# Side-chain replacements in a minibinder against gamma-glutamylcyclotransferase

The target was gamma-glutamylcyclotransferase from *Thermococcus*.

Target sequence: MVMKIAVYSTLRKGKPLHGYLRDGKFLGEEWIEGYDLYVDVLPYAVKGKRRLKVEVYEVSRETFEEINHMEVNAGYKPVEVDTRFDRTILWKWGA

Starting binder sequence: MSEEEEEEEEIKILRIRRLLGQLRFLKDALNSANRENREWLLEQMEIAKEKIKKYIEKFSKTASEESKEILKRIKKEVKEIENQ

Predicted complex (target, then binder):
Amino acid sequence: MVMKIAVYSTLRKGKPLHGYLRDGKFLGEEWIEGYDLYVDVLPYAVKGKRRLKVEVYEVSRETFEEINHMEVNAGYKPVEVDTRFDRTILWKWGA
Amino acid sequence: MSEEEEEEEEIKILRIRRLLGQLRFLKDALNSANRENREWLLEQMEIAKEKIKKYIEKFSKTASEESKEILKRIKKEVKEIENQ
């Protein structure tokens, strides 16, 4: 079973933690609406009025659960966003 | 304390909590089986810890007693993360 995720920070291609996606399939890049991006040590996305550039990957359930564990433990919240690759999970900061 | 002052304190605490969350994330990455970029991770963790400490020190000067208790718990967790 596979999951689709949208990444915008350290998991992106060429970024330090991209190795977490080594078994994933890159689907494409997309701008999604309704998120503001800030940087303070690491980038974080907050629900807002701007656009956020994301890379969309298809990943195994195992890879998804590993990433989700780290993100949720950090206090990020998984949310469904619509991309041209259908329903996709993104981790945002805040409610 | 006024409503405006309570909201300002809440914003400061949220900033510090976000940095703490990033520190947790970096620590989890450092401890994972995929230890690529170990030096980068350690550098980011140090930056995050220093920022948290600076914000806590600054805010503690004017913080309410309720906020000071929150800051105390955050300081404890930072120390625990350092010792892992």

All structures and outcomes described here were predicted by a model, and none was measured.

## The binder's helices and the target surface from Val41 to Ala74

Upon Leu23Tyr/Gln44Lys in the binder, the complex was predicted to form more readily. Position 23, in helix 1, had no steady target contact before or after, and position 44, in helix 2, only grazed target Val41 either way. Binder Arg24 newly rested against target Asn73, but the contacts did not clearly explain the gain. Both replacements were carried forward.

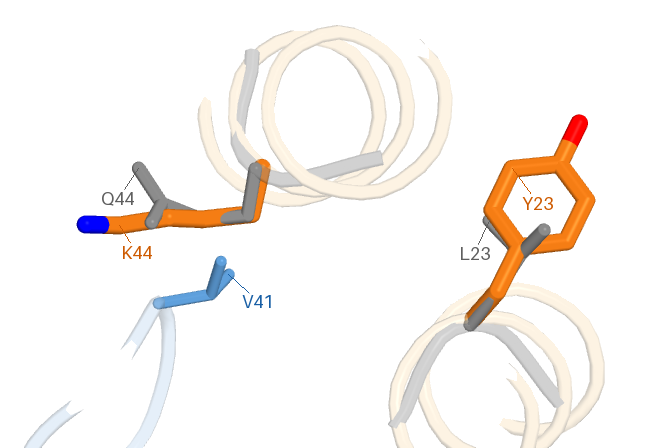
Leu23Tyr/Gln44Lys with target Val41, showing old side chains in gray, new ones in orange and target residues in blue. Each close-up shows one of several predicted models, with close polar atoms joined by dashes; the description keeps to bonds found in a majority of the models.

Phe25Trp, in helix 1, was a predicted loss for binding against the best design so far. The phenylalanine lay against target Leu17, Met70, Glu71 and Ala74, and tryptophan also reached Thr10 and Leu42. The larger ring may have fitted this mostly nonpolar patch less comfortably despite touching more of it.

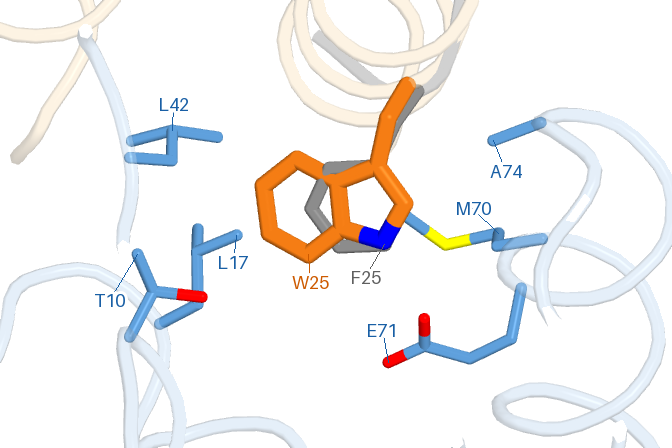
Phe25Trp with target Thr10, Leu17, Leu42, Met70, Glu71 and Ala74.

Phe25Leu appeared to have no effect on modelled binding. Leucine retained only target Met70 and Ala74, and binder Asn37 lost its hydrogen bond to the backbone of target Pro16. A smaller hydrophobic side chain seemed sufficient, but Phe25 stayed.

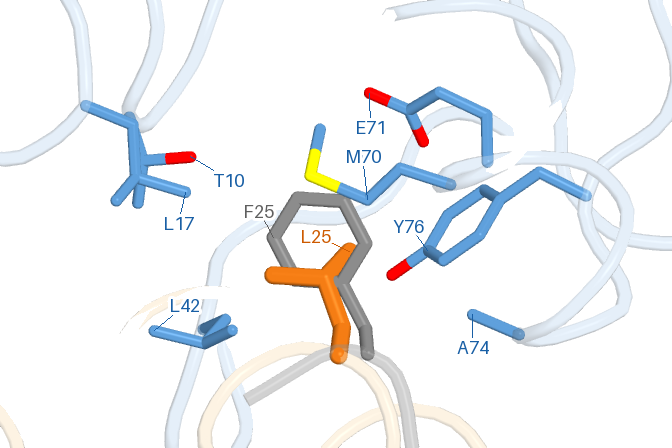
Phe25Leu with target Leu17, Met70, Glu71 and Ala74.

## Around target Asp40, Tyr44 and Tyr20

Upon Arg18Leu/Ala48Lys, the modelled complex formed far less readily. Arg18, in helix 1, had made a salt bridge with target Asp40 and a hydrogen bond to Tyr44, while lying against Tyr44 and Trp93. Leucine preserved only the packing. Lys48, in helix 2, gained a hydrogen bond to the backbone of target Asp40, while binder Gln22 lost its own. The missing polar contacts were a plausible cause, although neither replacement was tested alone.

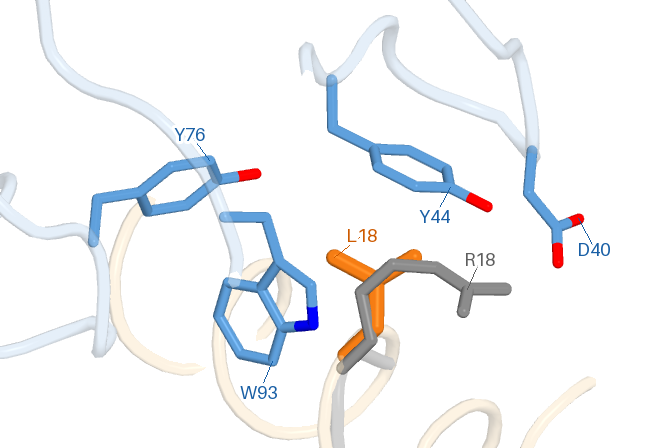
Arg18Leu with target Asp40, Tyr44, Tyr76 and Trp93.

Arg18Trp/Ile47Met was a large loss for predicted binding. Tryptophan touched target Asp40, Tyr44 and Trp93 without the salt bridge or hydrogen bond, suggesting that aromatic bulk was a poor substitute for them. Position 47, in helix 2, only brushed target Val41 with either side chain.

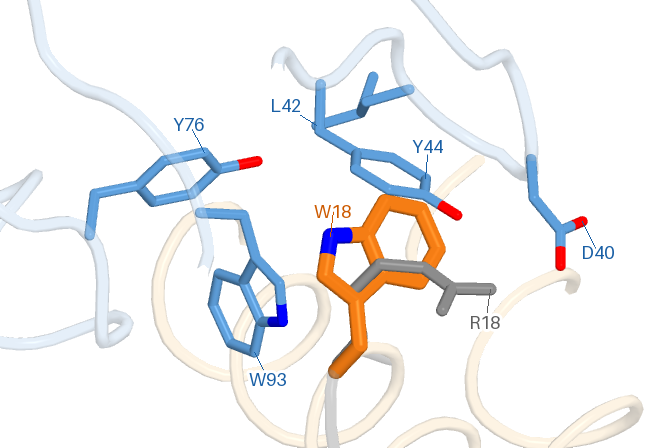
Arg18Trp with target Asp40, Tyr44 and Trp93.

Ala29Asn/Ser32Met appeared to leave computed binding unchanged and was not kept. Asn29, in helix 1, maintained alanine's contact with target Leu17 and added packing and a hydrogen bond with Tyr20. In the binder's loop, Met32 traded serine's hydrogen bond to that tyrosine for packing, so the changes may have offset each other.

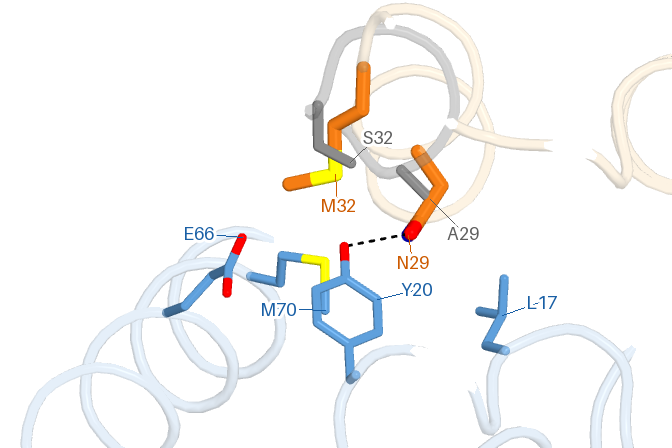
Ala29Asn/Ser32Met with target Leu17, Tyr20, Glu66 and Met70.

Upon Arg18Glu/Arg24Met, the complex was expected to form less readily. Glutamate still lay against target Tyr44 and Trp93, but hydrogen-bonded to Tyr76 instead of Tyr44 and could not form a salt bridge with the likewise negative Asp40. Met24, in helix 1, stayed against target Asn73. Either replacement could have contributed.

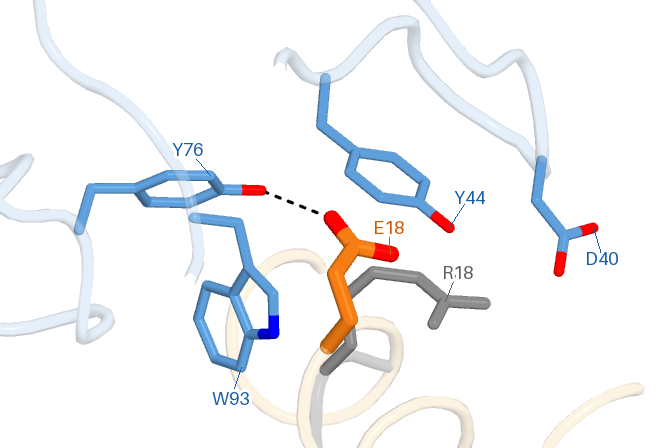
Arg18Glu with target Asp40, Tyr44, Tyr76 and Trp93.

## Around target Leu17, Leu42 and Tyr76

Phe25Val/Ser32Phe was a loss for modelled binding. Valine touched target Leu17 and Leu42 but gave up Met70, Glu71 and Ala74. Phe32 exchanged the hydrogen bond to target Tyr20 for packing against Leu17, Gly19 and Tyr20, and binder Asp28 and Asn37 also lost hydrogen bonds. Valine may have been too short where leucine sufficed, though its effect was not isolated.

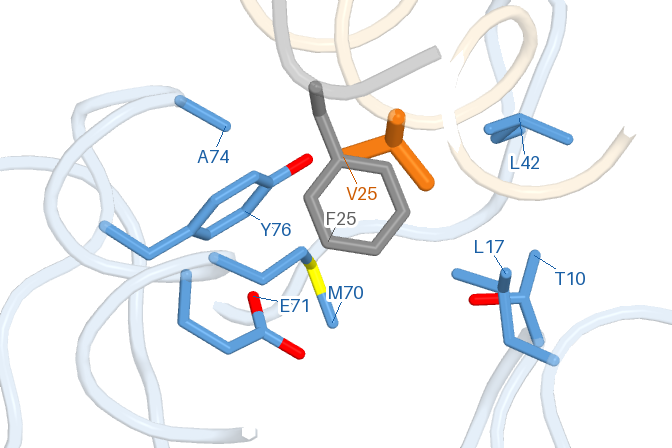
Phe25Val with target Leu17, Leu42, Met70, Glu71 and Ala74.

Arg18Tyr/Ala48Val appeared to impair predicted binding severely. Tyrosine lay against target Asp40, Tyr44 and Trp93 and hydrogen-bonded to the Leu42 backbone, while Val48 kept alanine's contact with target Val41. The new bond apparently could not replace arginine's salt bridge and its bond to target Tyr44.

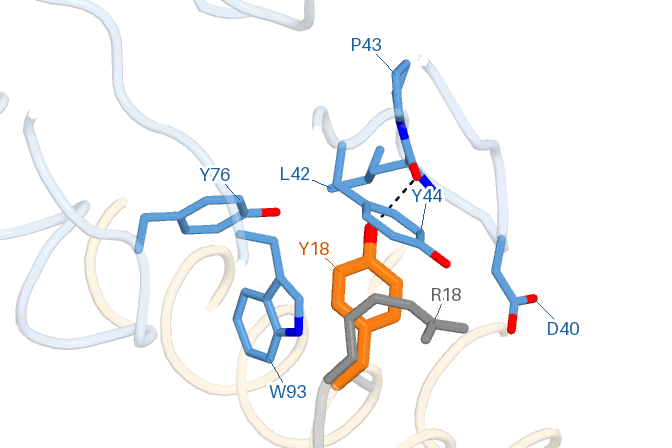
Arg18Tyr with target Asp40, Leu42, Tyr44 and Trp93.

Upon Gln22Arg/Asp28Leu, both in helix 1, the computed complex formed far less readily. Glutamine, whose amide can both donate and accept hydrogen bonds, had bonded to the target backbone at Asp40 and Leu42. Arginine kept the Leu42 bond but swapped Asp40 for Tyr76. Leu28 touched target Met70 and Asn73 without aspartate's hydrogen bond to Asn73, and binder Ser32 lost its bond to target Tyr20. These polar losses may have added up.

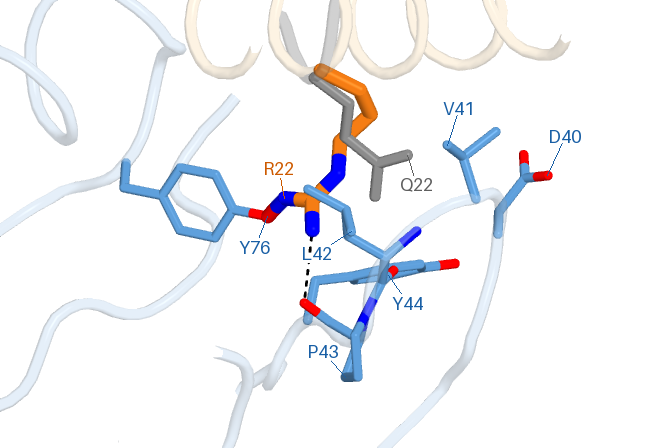
Gln22Arg with target Asp40, Leu42 and Tyr76.

Arg18Lys/Leu26Thr was a predicted loss for binding. Lysine preserved the salt bridge with target Asp40 and the packing against Tyr44 and Trp93, but not the hydrogen bond to Tyr44. In helix 1, the smaller Thr26 scarcely reached target Leu42, where leucine had rested. Charge alone seemed not to explain position 18, since this variant kept it and still fell behind, while the glutamate variant suffered less than the uncharged ones.

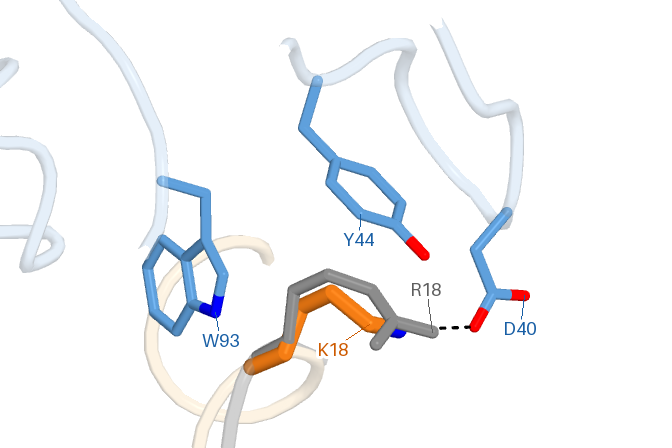
Arg18Lys with target Asp40, Tyr44 and Trp93.

## Target Trp93 and the patch around Met70

Leu14Asp appeared to improve modelled binding. Leucine, in helix 1, had made no lasting target contact, whereas aspartate rested against target Trp93 and hydrogen-bonded to it. A carboxylate is a good acceptor for the indole NH, which probably explained the gain. The replacement joined the best design so far.

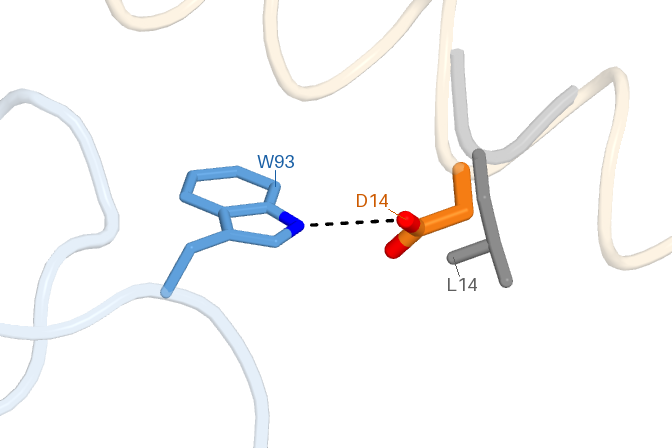
Leu14Asp with target Trp93.

Upon Phe25Leu in this new background, the complex was predicted to form about as readily. Leucine now held target Leu17 and Ala74 but not Met70 or Glu71. Binder Asp28 also parted from target Met70, and binder Asn37 from target Pro16. The thinner contacts again carried no clear penalty, and Phe25 was retained.

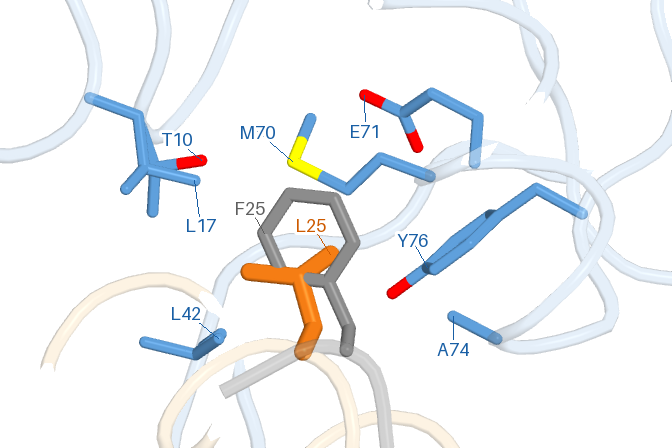
Phe25Leu with target Leu17, Met70, Glu71 and Ala74.

Asp14Arg/Glu36Ala was a loss for computed binding. Arginine, whose side chain is a hydrogen-bond donor, lost hold of target Trp93 and found no steady partner. Loop position 36 merely went from skimming target Pro16 to skimming Leu17, so the removal of aspartate was the likelier cause.

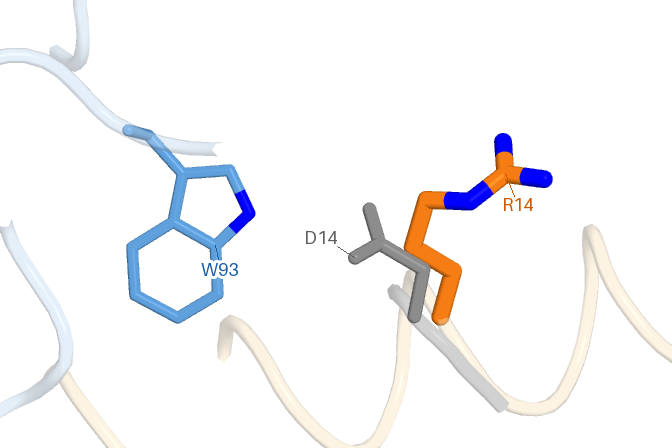
Asp14Arg with target Trp93.

## Helix 1 and the loop beside target Tyr20

Ala29Val appeared to make no difference to predicted binding and was not adopted. Valine added target Tyr20 and Met70 to alanine's contact with Leu17. The site seemed to accommodate a larger side chain without rewarding it.

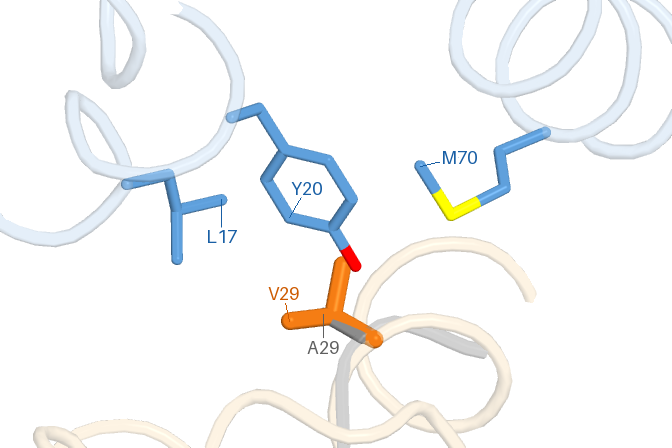
Ala29Val with target Leu17, Tyr20 and Met70.

Upon Gln22Tyr/Ser32Met, the modelled complex formed less readily. Tyrosine spread over target Val41, Leu42, Tyr44 and Tyr76, bonding to Tyr76 and the Leu42 backbone but not to the Asp40 backbone. Met32 replaced serine's hydrogen bond with packing against target Tyr20, Glu66 and Met70, and binder Lys44 and Ala48 left target Val41. Because Ser32Met had been tolerated in another pairing, losing glutamine was the more plausible cause.

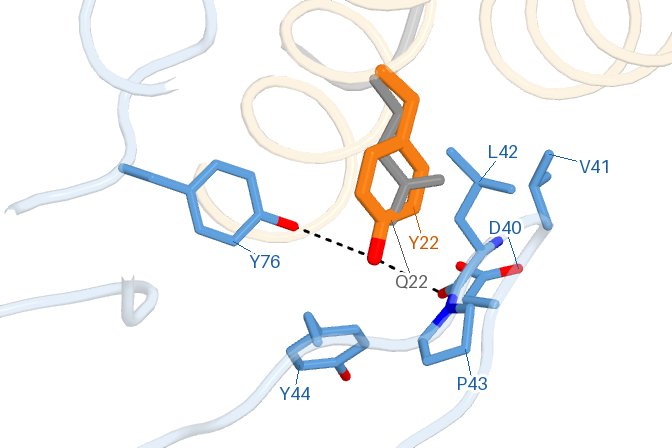
Gln22Tyr with target Asp40, Val41, Leu42, Tyr44 and Tyr76.

Arg17Gln/Asn34Gly was binding-neutral in the prediction and was not kept. Binder position 17, in helix 1, only grazed target Trp93 either way. Glycine removed a loop contact with target Tyr20, and binder Arg24 no longer lay against target Asn73, suggesting that both contacts were dispensable.

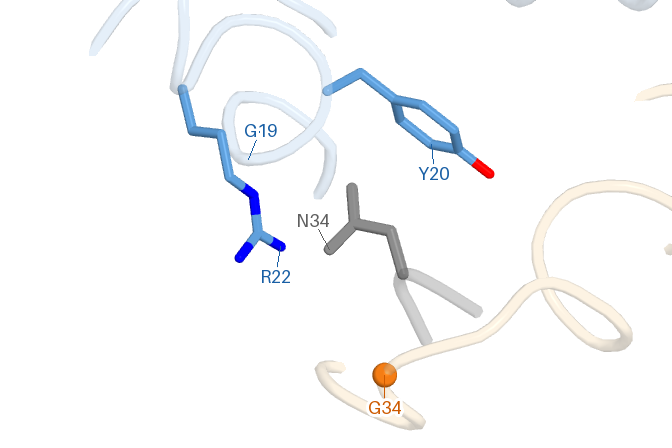
Asn34Gly with target Gly19, Tyr20 and Arg22.

## The whole interface

The best design overall was Leu14Asp/Leu23Tyr/Gln44Lys. It was predicted to bind better than the starting design, and its interface was modelled with confidence.

Final binder sequence: MSEEEEEEEEIKIDRIRRLLGQYRFLKDALNSANRENREWLLEKMEIAKEKIKKYIEKFSKTASEESKEILKRIKKEVKEIENQ

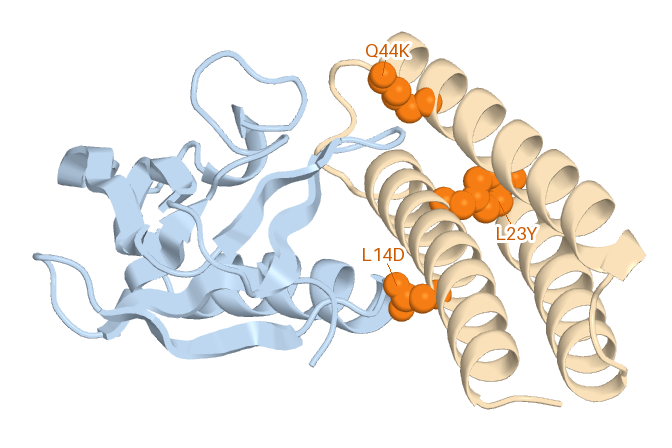
The final complex, with the target in pale blue, the binder in pale orange and side chains that differ from the start as orange spheres.

The predictions favored a binder whose first helix placed specific polar groups against the target. The clearest case was aspartate at position 14, bonding to target Trp93. They also favored arginine at 18, engaging target Asp40, Tyr44 and Trp93, and glutamine at 22, bonding to the target backbone at Asp40 and Leu42, although those two positions were only changed alongside others. Position 25 suited a hydrophobic side chain the size of phenylalanine or leucine. Binder helix 2 supported this face with Trp40, with Lys44 and Ala48 against target Val41, and with a salt bridge from Lys51 to target Asp40.

The predictions disfavored tryptophan at binder position 25, along with the paired variants that put valine there or gave up Asp14, Arg18 or Gln22. Binder positions 17, 29 and 34 tolerated the replacements tried. Overall, the predictions favored keeping well-matched hydrogen bonds and the arginine salt bridge over adding bulk to touch more of the target.